The starting design is an 80-residue minibinder that lays its loops and a short helix against a DUF6527 family protein from Alphaproteobacteria. All structures and binding effects described here come from computation, not measurement.

Target sequence: MRYQLTEIERFPAQIEPGVLYYSQEFKMCAHRCACGCGDVIQLPVDNQNYRITVGAKGVTLRPSIGNWNVCDAHYYITDGGVEWMPTWSAEQVAAGRAAEDARRDNYYARKATWSKRIKLWLVSLLSWFRRG

Starting binder sequence: MSEGEYRVRLAVTETSPLVEAIATVIEEDDEIVRLRIEDLESGDVYEAEVPRSFWLGARTFPLPRLDPRNIRGLRRVRRR

Here is the predicted structure of the unmutated complex.
Amino acid sequence: MRYQLTEIERFPAQIEPGVLYYSQEFKMCAHRCACGCGDVIQLPVDNQNYRITVGAKGVTLRPSIGNWNVCDAHYYITDGGVEWMPTWSAEQVAAGRAAEDARRDNYYARKATWSKRIKLWLVSLLSWFRRG
Amino acid sequence: MSEGEYRVRLAVTETSPLVEAIATVIEEDDEIVRLRIEDLESGDVYEAEVPRSFWLGARTFPLPRLDPRNIRGLRRVRRR
Repeated sequence: MRYQLTEIERFPAQIEPGVLYYSQEFKMCAHRCACGCGDVIQLPVDNQNYRITVGAKGVTLRPSIGNWNVCDAHYYITDGGVEWMPTWSAEQVAAGRAAEDARRDNYYARKATWSKRIKLWLVSLLSWFRRG
Repeated sequence: MSEGEYRVRLAVTETSPLVEAIATVIEEDDEIVRLRIEDLESGDVYEAEVPRSFWLGARTFPLPRLDPRNIRGLRRVRRR
């Protein structure tokens, strides 16, 4: 199976298999899972999440896709092709998620005062719930 | 006022099944949207953060997928 990149301003309601849709405005891409299950996967695209690169051989998306919630498909999209990867155990999936979350949380913690205010608000709310 | 409830698919973890849920925006700024997400089957309620640009694009889909790759800080809150 192959993917071609299509840059759009607005996503169509029904996306086509074999097409990776990308919007610069939304910083987002969408594609149907490579295994053929029909699942639509929406991913944030920026330096801290997924990255799209276009080369002479086609589109590359990083990091990998693990569709563990639906079909256990695990793959890279590389140069327009699908590179199939081994299925991970739940432990391996959890470990990979923890590493990605740590990287993203560090980045956003430096930039987001809103995140600080939300944390302070949540602590206050929990204190309210614990008081008798 | 015109804010709606958005029907979405939610995966609580990287391996949990997708469930249908209702997402409501409870707070937002220029960069982040905070969502309240109610699982339609279990009634469990969650809160999470998502990049604003992503949410604006994702909500244009009929049934967008929210999962740990695109949401942050997912946490269960008290059930009604």

The binder's Phe54, Leu56 and Phe61 cover a largely nonpolar stretch of the target that includes Phe11, Phe26, Met28 and Pro44. Its Arg9 and Arg65 pair with target Asp39, while its loop from Thr13 to Ser16 runs past target Asn69 and reaches the helix bearing Val93 and Arg97. Binder residues 68 to 72 follow that helix toward Tyr108.

The computed call for the mutant P64M/R65A/R69F is that binding is down from the starting design. In the binder's loop, Ala65 cannot keep the arginine's salt bridge to target Asp39 or its hydrogen bonds to Asn67 and Asn69. Phe69 leaves target Leu43 and Tyr50 for Gly66, while Met64, like the proline, only grazes Gln42. The lost polar contacts are a plausible cause, though the substitutions cannot be judged separately.

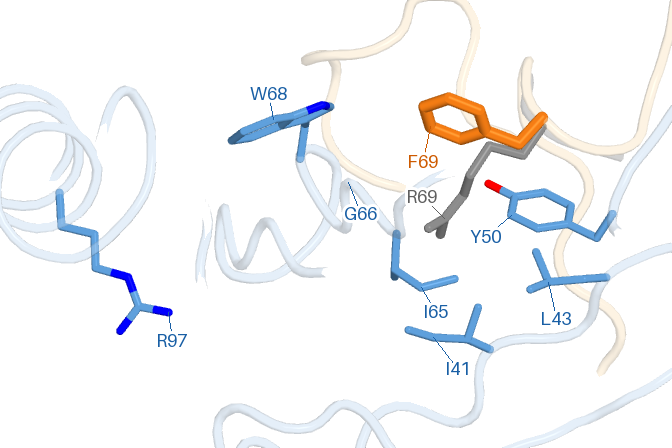
R69F is shown near target Leu43, Tyr50 and Gly66, with the old side chain gray, the new one orange and target residues blue. Dashes in these pictures mark polar contacts in a single prediction; a bond that most other predictions lack is treated as absent in the text.

According to the prediction, the D29E mutant binds about as well as the running best, still the starting design. Neither acid makes a lasting target contact from this binder loop, so an extra methylene with the same charge has little to alter. Asp29 stays.

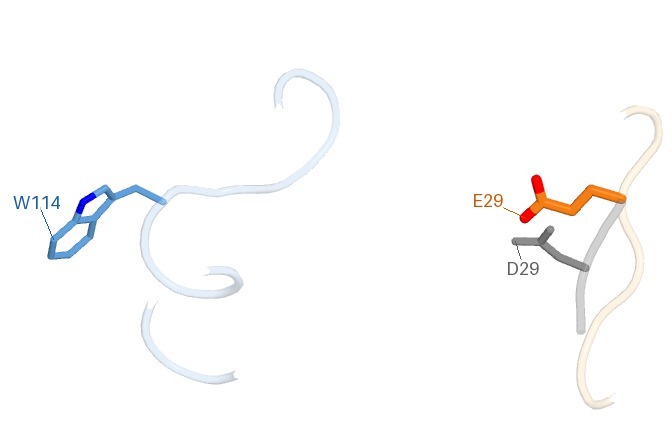
D29E is shown with target Trp114.

E14D: predicted binding improves, and this mutant becomes the running best. Like the glutamate, binder Asp14 forms a salt bridge with target Arg97, lies against Val93 and Arg97, and hydrogen-bonds to Asn69 through its backbone. The unchanged contacts do not explain the gain, although a shorter side chain may give up less freedom in forming the same ion pair.

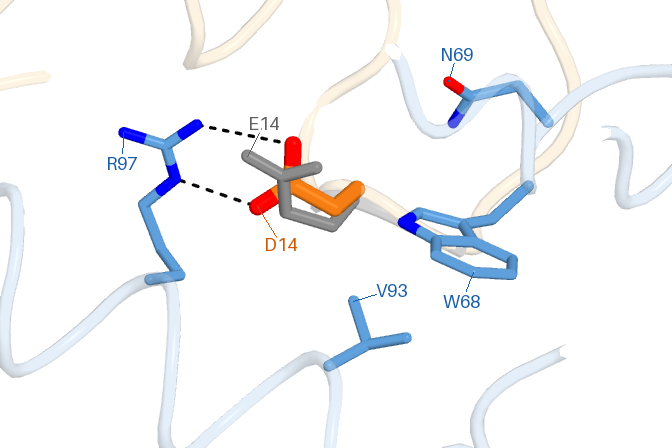
E14D is shown among target Trp68, Asn69, Val93 and Arg97.

Against the target, F61H/R65K is expected to perform worse than the running best. Binder Phe61 nestles among target Phe11, Ile15, Ala30, Val40 and Gln42, whereas the more polar histidine makes only glancing contact. Lys65 preserves the arginine's salt bridge and hydrogen bonds but no longer rests against target Asn69, and the binder's Arg9 and Thr13 lose hydrogen bonds. Poorer nonpolar burial may be the cost, but the lysine could share the blame.

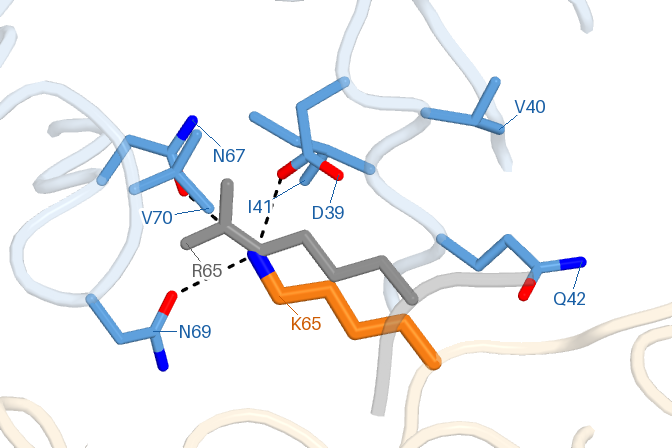
R65K is shown with target Asp39, Gln42, Asn67 and Asn69.

For A11I/N70H, modelled binding is much lower. Binder Ile11 presses against target Asn69, which the alanine only brushes, and binder Arg65 loses its hold on that same residue. His70 stays beside target Pro44 but lacks the asparagine's hydrogen bond to the Gln42 backbone. Crowding around Asn69, the missing bond, or both could account for the drop.

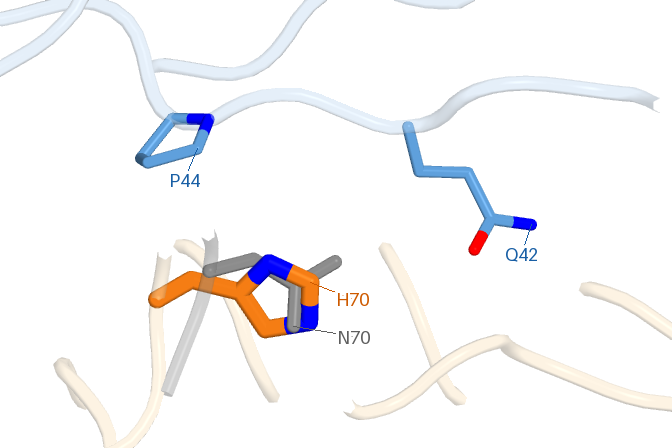
N70H is shown beside target Gln42 and Pro44.

The prediction for R9F is that binding goes down. From the binder's first strand, Arg9 forms a salt bridge with target Asp39 and a hydrogen bond to the Val40 backbone. Phenylalanine can supply neither and finds no lasting contact of its own. As the only substitution here, it suggests that this site rewards a charged hydrogen-bond donor.

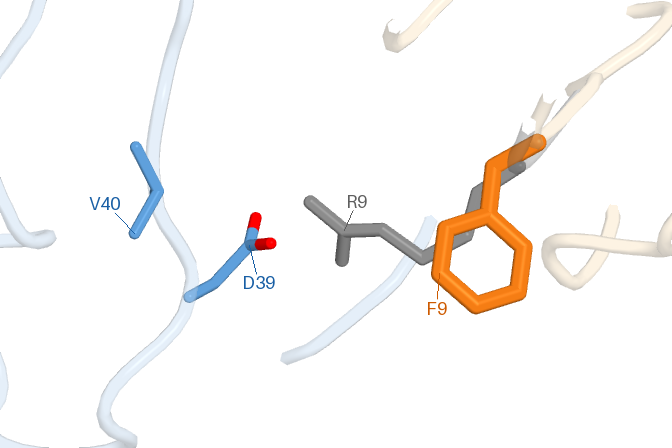
R9F is shown with target Asp39 and Val40.

By the prediction, R9K/S16N/E31D binds less well than the running best. Binder Lys9 retains the salt bridge to target Asp39 but misses the Val40 backbone, hinting that arginine's branched tip offers more than charge. Binder Asn16 keeps the serine's backbone bond to target Asn69. Shortening binder Glu31 to aspartate, however, breaks a salt bridge with target Lys111, so the decline cannot be assigned to position 9 alone.

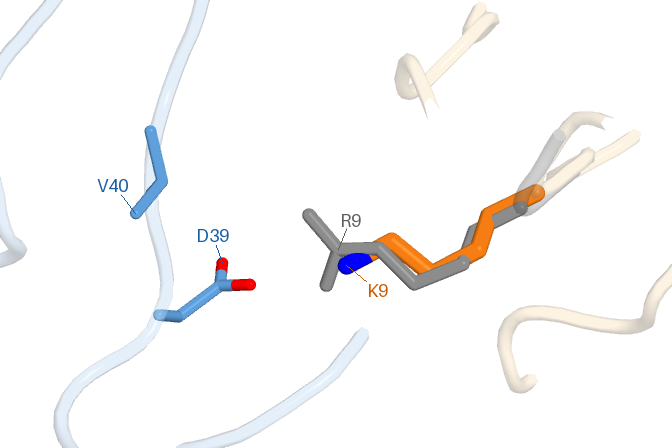
R9K is shown with target Asp39 and Val40.

D39A/S53P/F61L: computed binding improves, and all three substitutions pass into the running best. The binder's own position 39, on a strand, has no lasting target contact before or after. Pro53 gives up the serine's hydrogen bond to the target Phe26 backbone but still lies against Phe26 and Lys27, and it may stiffen the binder's helix. Leu61 meets target Phe11 and Gln42, covering less than phenylalanine does while remaining nonpolar. These reduced contacts do not explain the improvement or reveal its source.

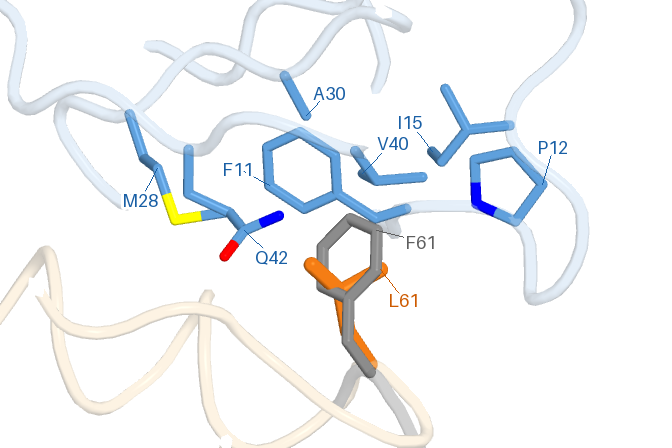
F61L is shown among target Phe11, Ile15, Met28, Val40 and Gln42.

Against the target, T15S/G57F/R65N is predicted to perform far worse than the running best. The mutant cannot be placed reliably, so only the former contacts offer clues. Binder Thr15 rests on target Val93, Gly57 lies just off Phe11, Phe26 and Met28, and Arg65 bridges Asp39, Gln42, Asn67 and Asn69. A phenyl ring may not fit where glycine sits, and asparagine lacks arginine's reach and charge.

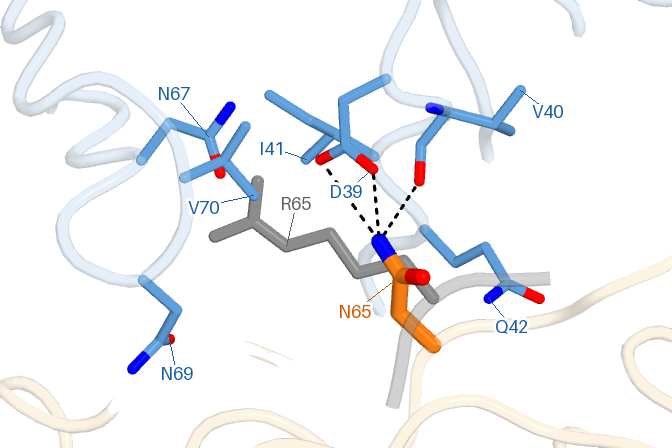
R65N is shown with target Asp39, Gln42, Asn67 and Asn69.

For P64Q, expected binding is much lower. Proline and glutamine alike only skim target Gln42, and the losses appear further along the binder's loop. Arg65 no longer rests against target Asn69, and Arg69 loses hydrogen bonds to the Gly66 backbone and to Arg104. Proline probably holds this loop in shape by restricting its backbone, which also fits the decline of the mutant containing P64M.

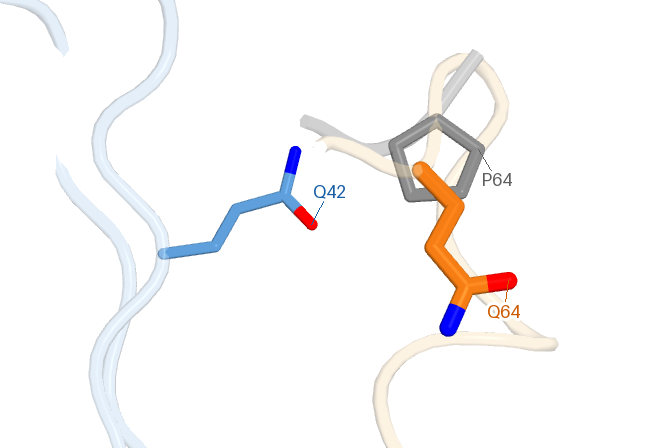
P64Q is shown beside target Gln42.

The modelled call for R65F/I71T is that binding is down. Binder Phe65 lies against target Gln42 and keeps its backbone bond there, but forfeits the links to Asp39, Asn67 and Asn69. Binder Arg9 also lets go of target Asp39 and Val40. Thr71 preserves the isoleucine's backbone bond to target Arg104, which makes the disrupted arginine network the likelier cause.

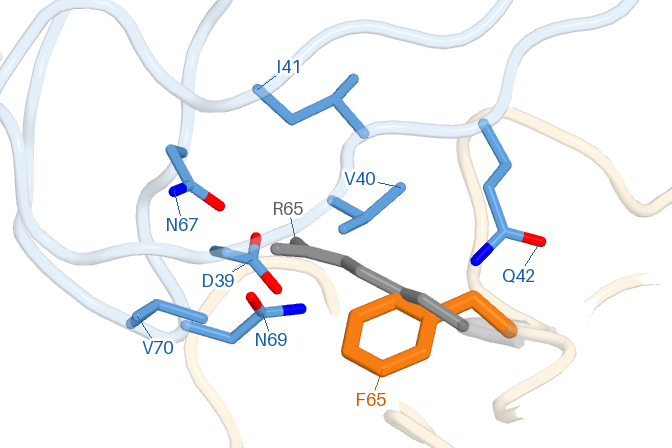
R65F is shown with target Asp39, Gln42, Asn67 and Asn69.

According to the prediction, L18Y binds worse than the running best. Binder Leu18 sits at the fringe of target Asp39, Asn69 and Val70, and the larger tyrosine makes firm contact with the latter two. Meanwhile, binder Arg9 loses its bonds to target Asp39 and Val40, and binder Arg65 its bond to Asn67. The ring seems to gain contact by displacing more valuable polar interactions.

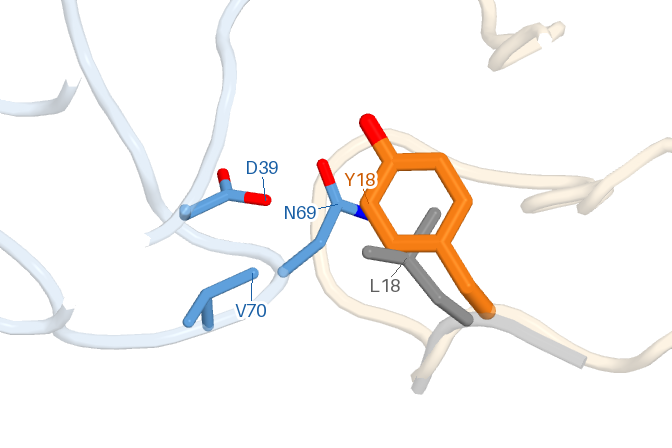
L18Y is shown with target Asp39, Asn69 and Val70.

L56D/R65Q/R69Y: predicted binding deteriorates sharply versus the running best. Binder Asp56 still touches target Phe26, but sets a charge against an aromatic face better suited to leucine. Gln65 retains only the backbone bond to target Gln42. Tyr69 keeps the arginine's contacts with target Leu43, Tyr50 and Gly66, yet the backbone bond to Arg104 goes, and binder Arg72 comes close to that like-charged residue. Any of the substitutions may contribute.

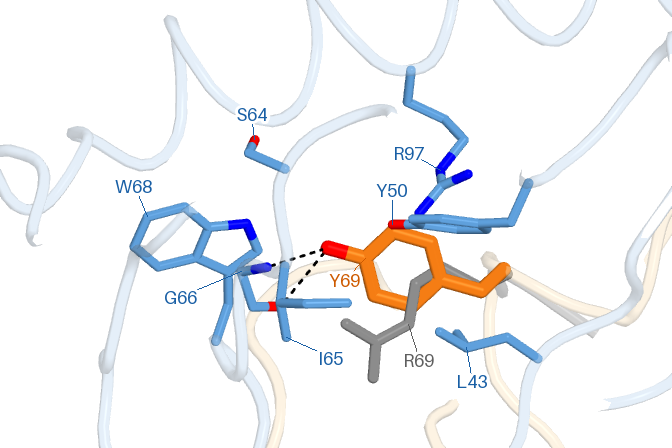
R69Y is shown among target Leu43, Tyr50, Gly66 and Trp68.

Against the target, P51S/T60Q is computed to perform better, and it becomes the running best. On the binder's helix, Thr60 scarcely reaches target Phe11, whereas the longer Gln60 hydrogen-bonds to its backbone and lies against both Phe11 and Phe26. Binder Ser51 drops the proline's faint contact with target Tyr108, and binder Arg69, Ile71 and Arg72 release Arg104 and Tyr108. The glutamine's new contacts plausibly outweigh those losses, though it is not tested alone.

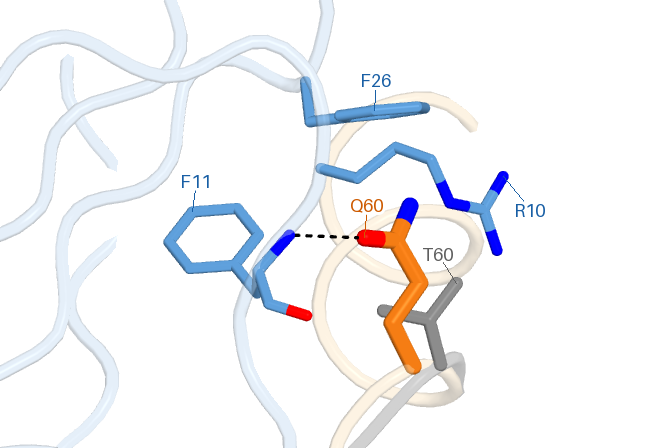
T60Q is shown with target Arg10, Phe11 and Phe26.

For T13S/D14Q/P53S, predicted binding is lower than for the running best. Binder Ser13 and Gln14 keep their backbone bonds to target Asn69, but the neutral glutamine cannot form a salt bridge with Arg97. Binder Ser53 regains the bond to the target Phe26 backbone while losing touch with Lys27, and binder Arg9 loses its bond to target Val40. The result is consistent with a preference for an acid at 14 and proline at 53, without isolating either.

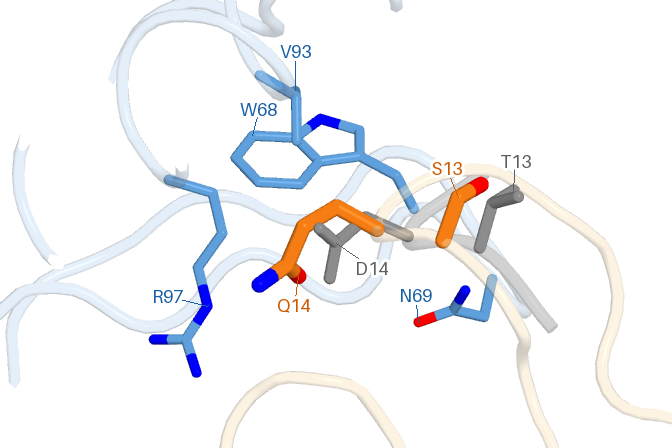
D14Q and T13S are shown with target Trp68, Asn69, Val93 and Arg97.

The computed call for L18V/F54R/G57E is that binding is far down. No dependable bound arrangement emerges, so the new contacts are unknown. Valine trims binder Leu18 at the edge of target Val70. Arginine replaces binder Phe54, which lies against target Met28, Gln42, Leu43 and Pro44, and glutamate replaces binder Gly57 near target Phe11 and Phe26. Charged side chains would probably be costly to bury in this largely nonpolar region.

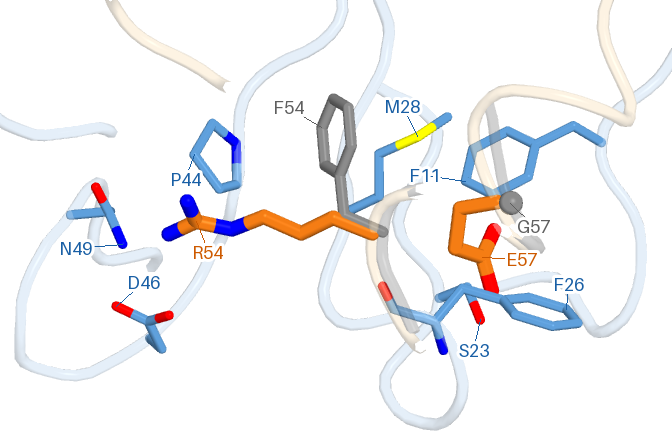
F54R and G57E are shown near target Phe11, Phe26, Met28 and Pro44, with the mutant laid onto the earlier design's pose.

The best design overall carries E14D/D39A/P51S/S53P/T60Q/F61L. It is predicted to bind far better than the starting design, and its interface is modelled with confidence.

Final binder sequence: MSEGEYRVRLAVTDTSPLVEAIATVIEEDDEIVRLRIEALESGDVYEAEVSRPFWLGARQLPLPRLDPRNIRGLRRVRRR

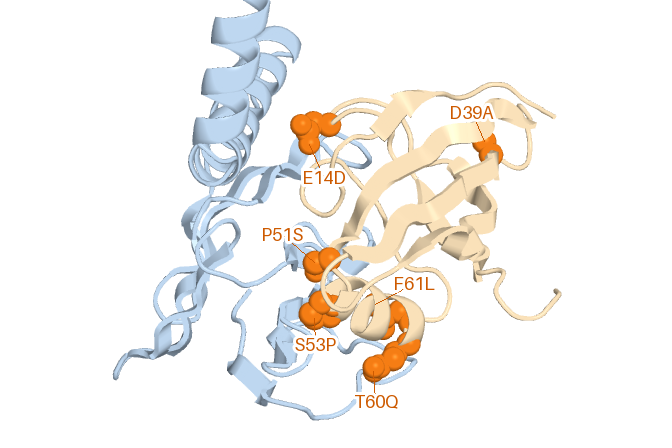
The whole final complex is shown with the target pale blue, the binder pale orange and side chains that differ from the start as orange spheres.

The predictions favor a binder that joins a polar network to a nonpolar patch. In the network, arginines at binder positions 9 and 65 engage target Asp39 and donate hydrogen bonds around Val40, Asn67 and Asn69. Every mutant that replaces either fares worse, although position 65 never changes alone. Binder Asp14 is preferred to glutamate opposite target Arg97, and binder Pro64 appears to shape the loop that presents Arg65, Arg69 and Asn70.

Over the target's Phe11, Phe26, Met28 and Pro44, the predictions favor nonpolar binder residues at 53, 54, 56 and 61, glycine at 57, and a glutamine at 60 that can reach the Phe11 backbone. These preferences rest on combined substitutions and are less certain. The changes to avoid are added charge on that patch, extra bulk at binder positions 11, 18 or 57, and the loss of proline at 64.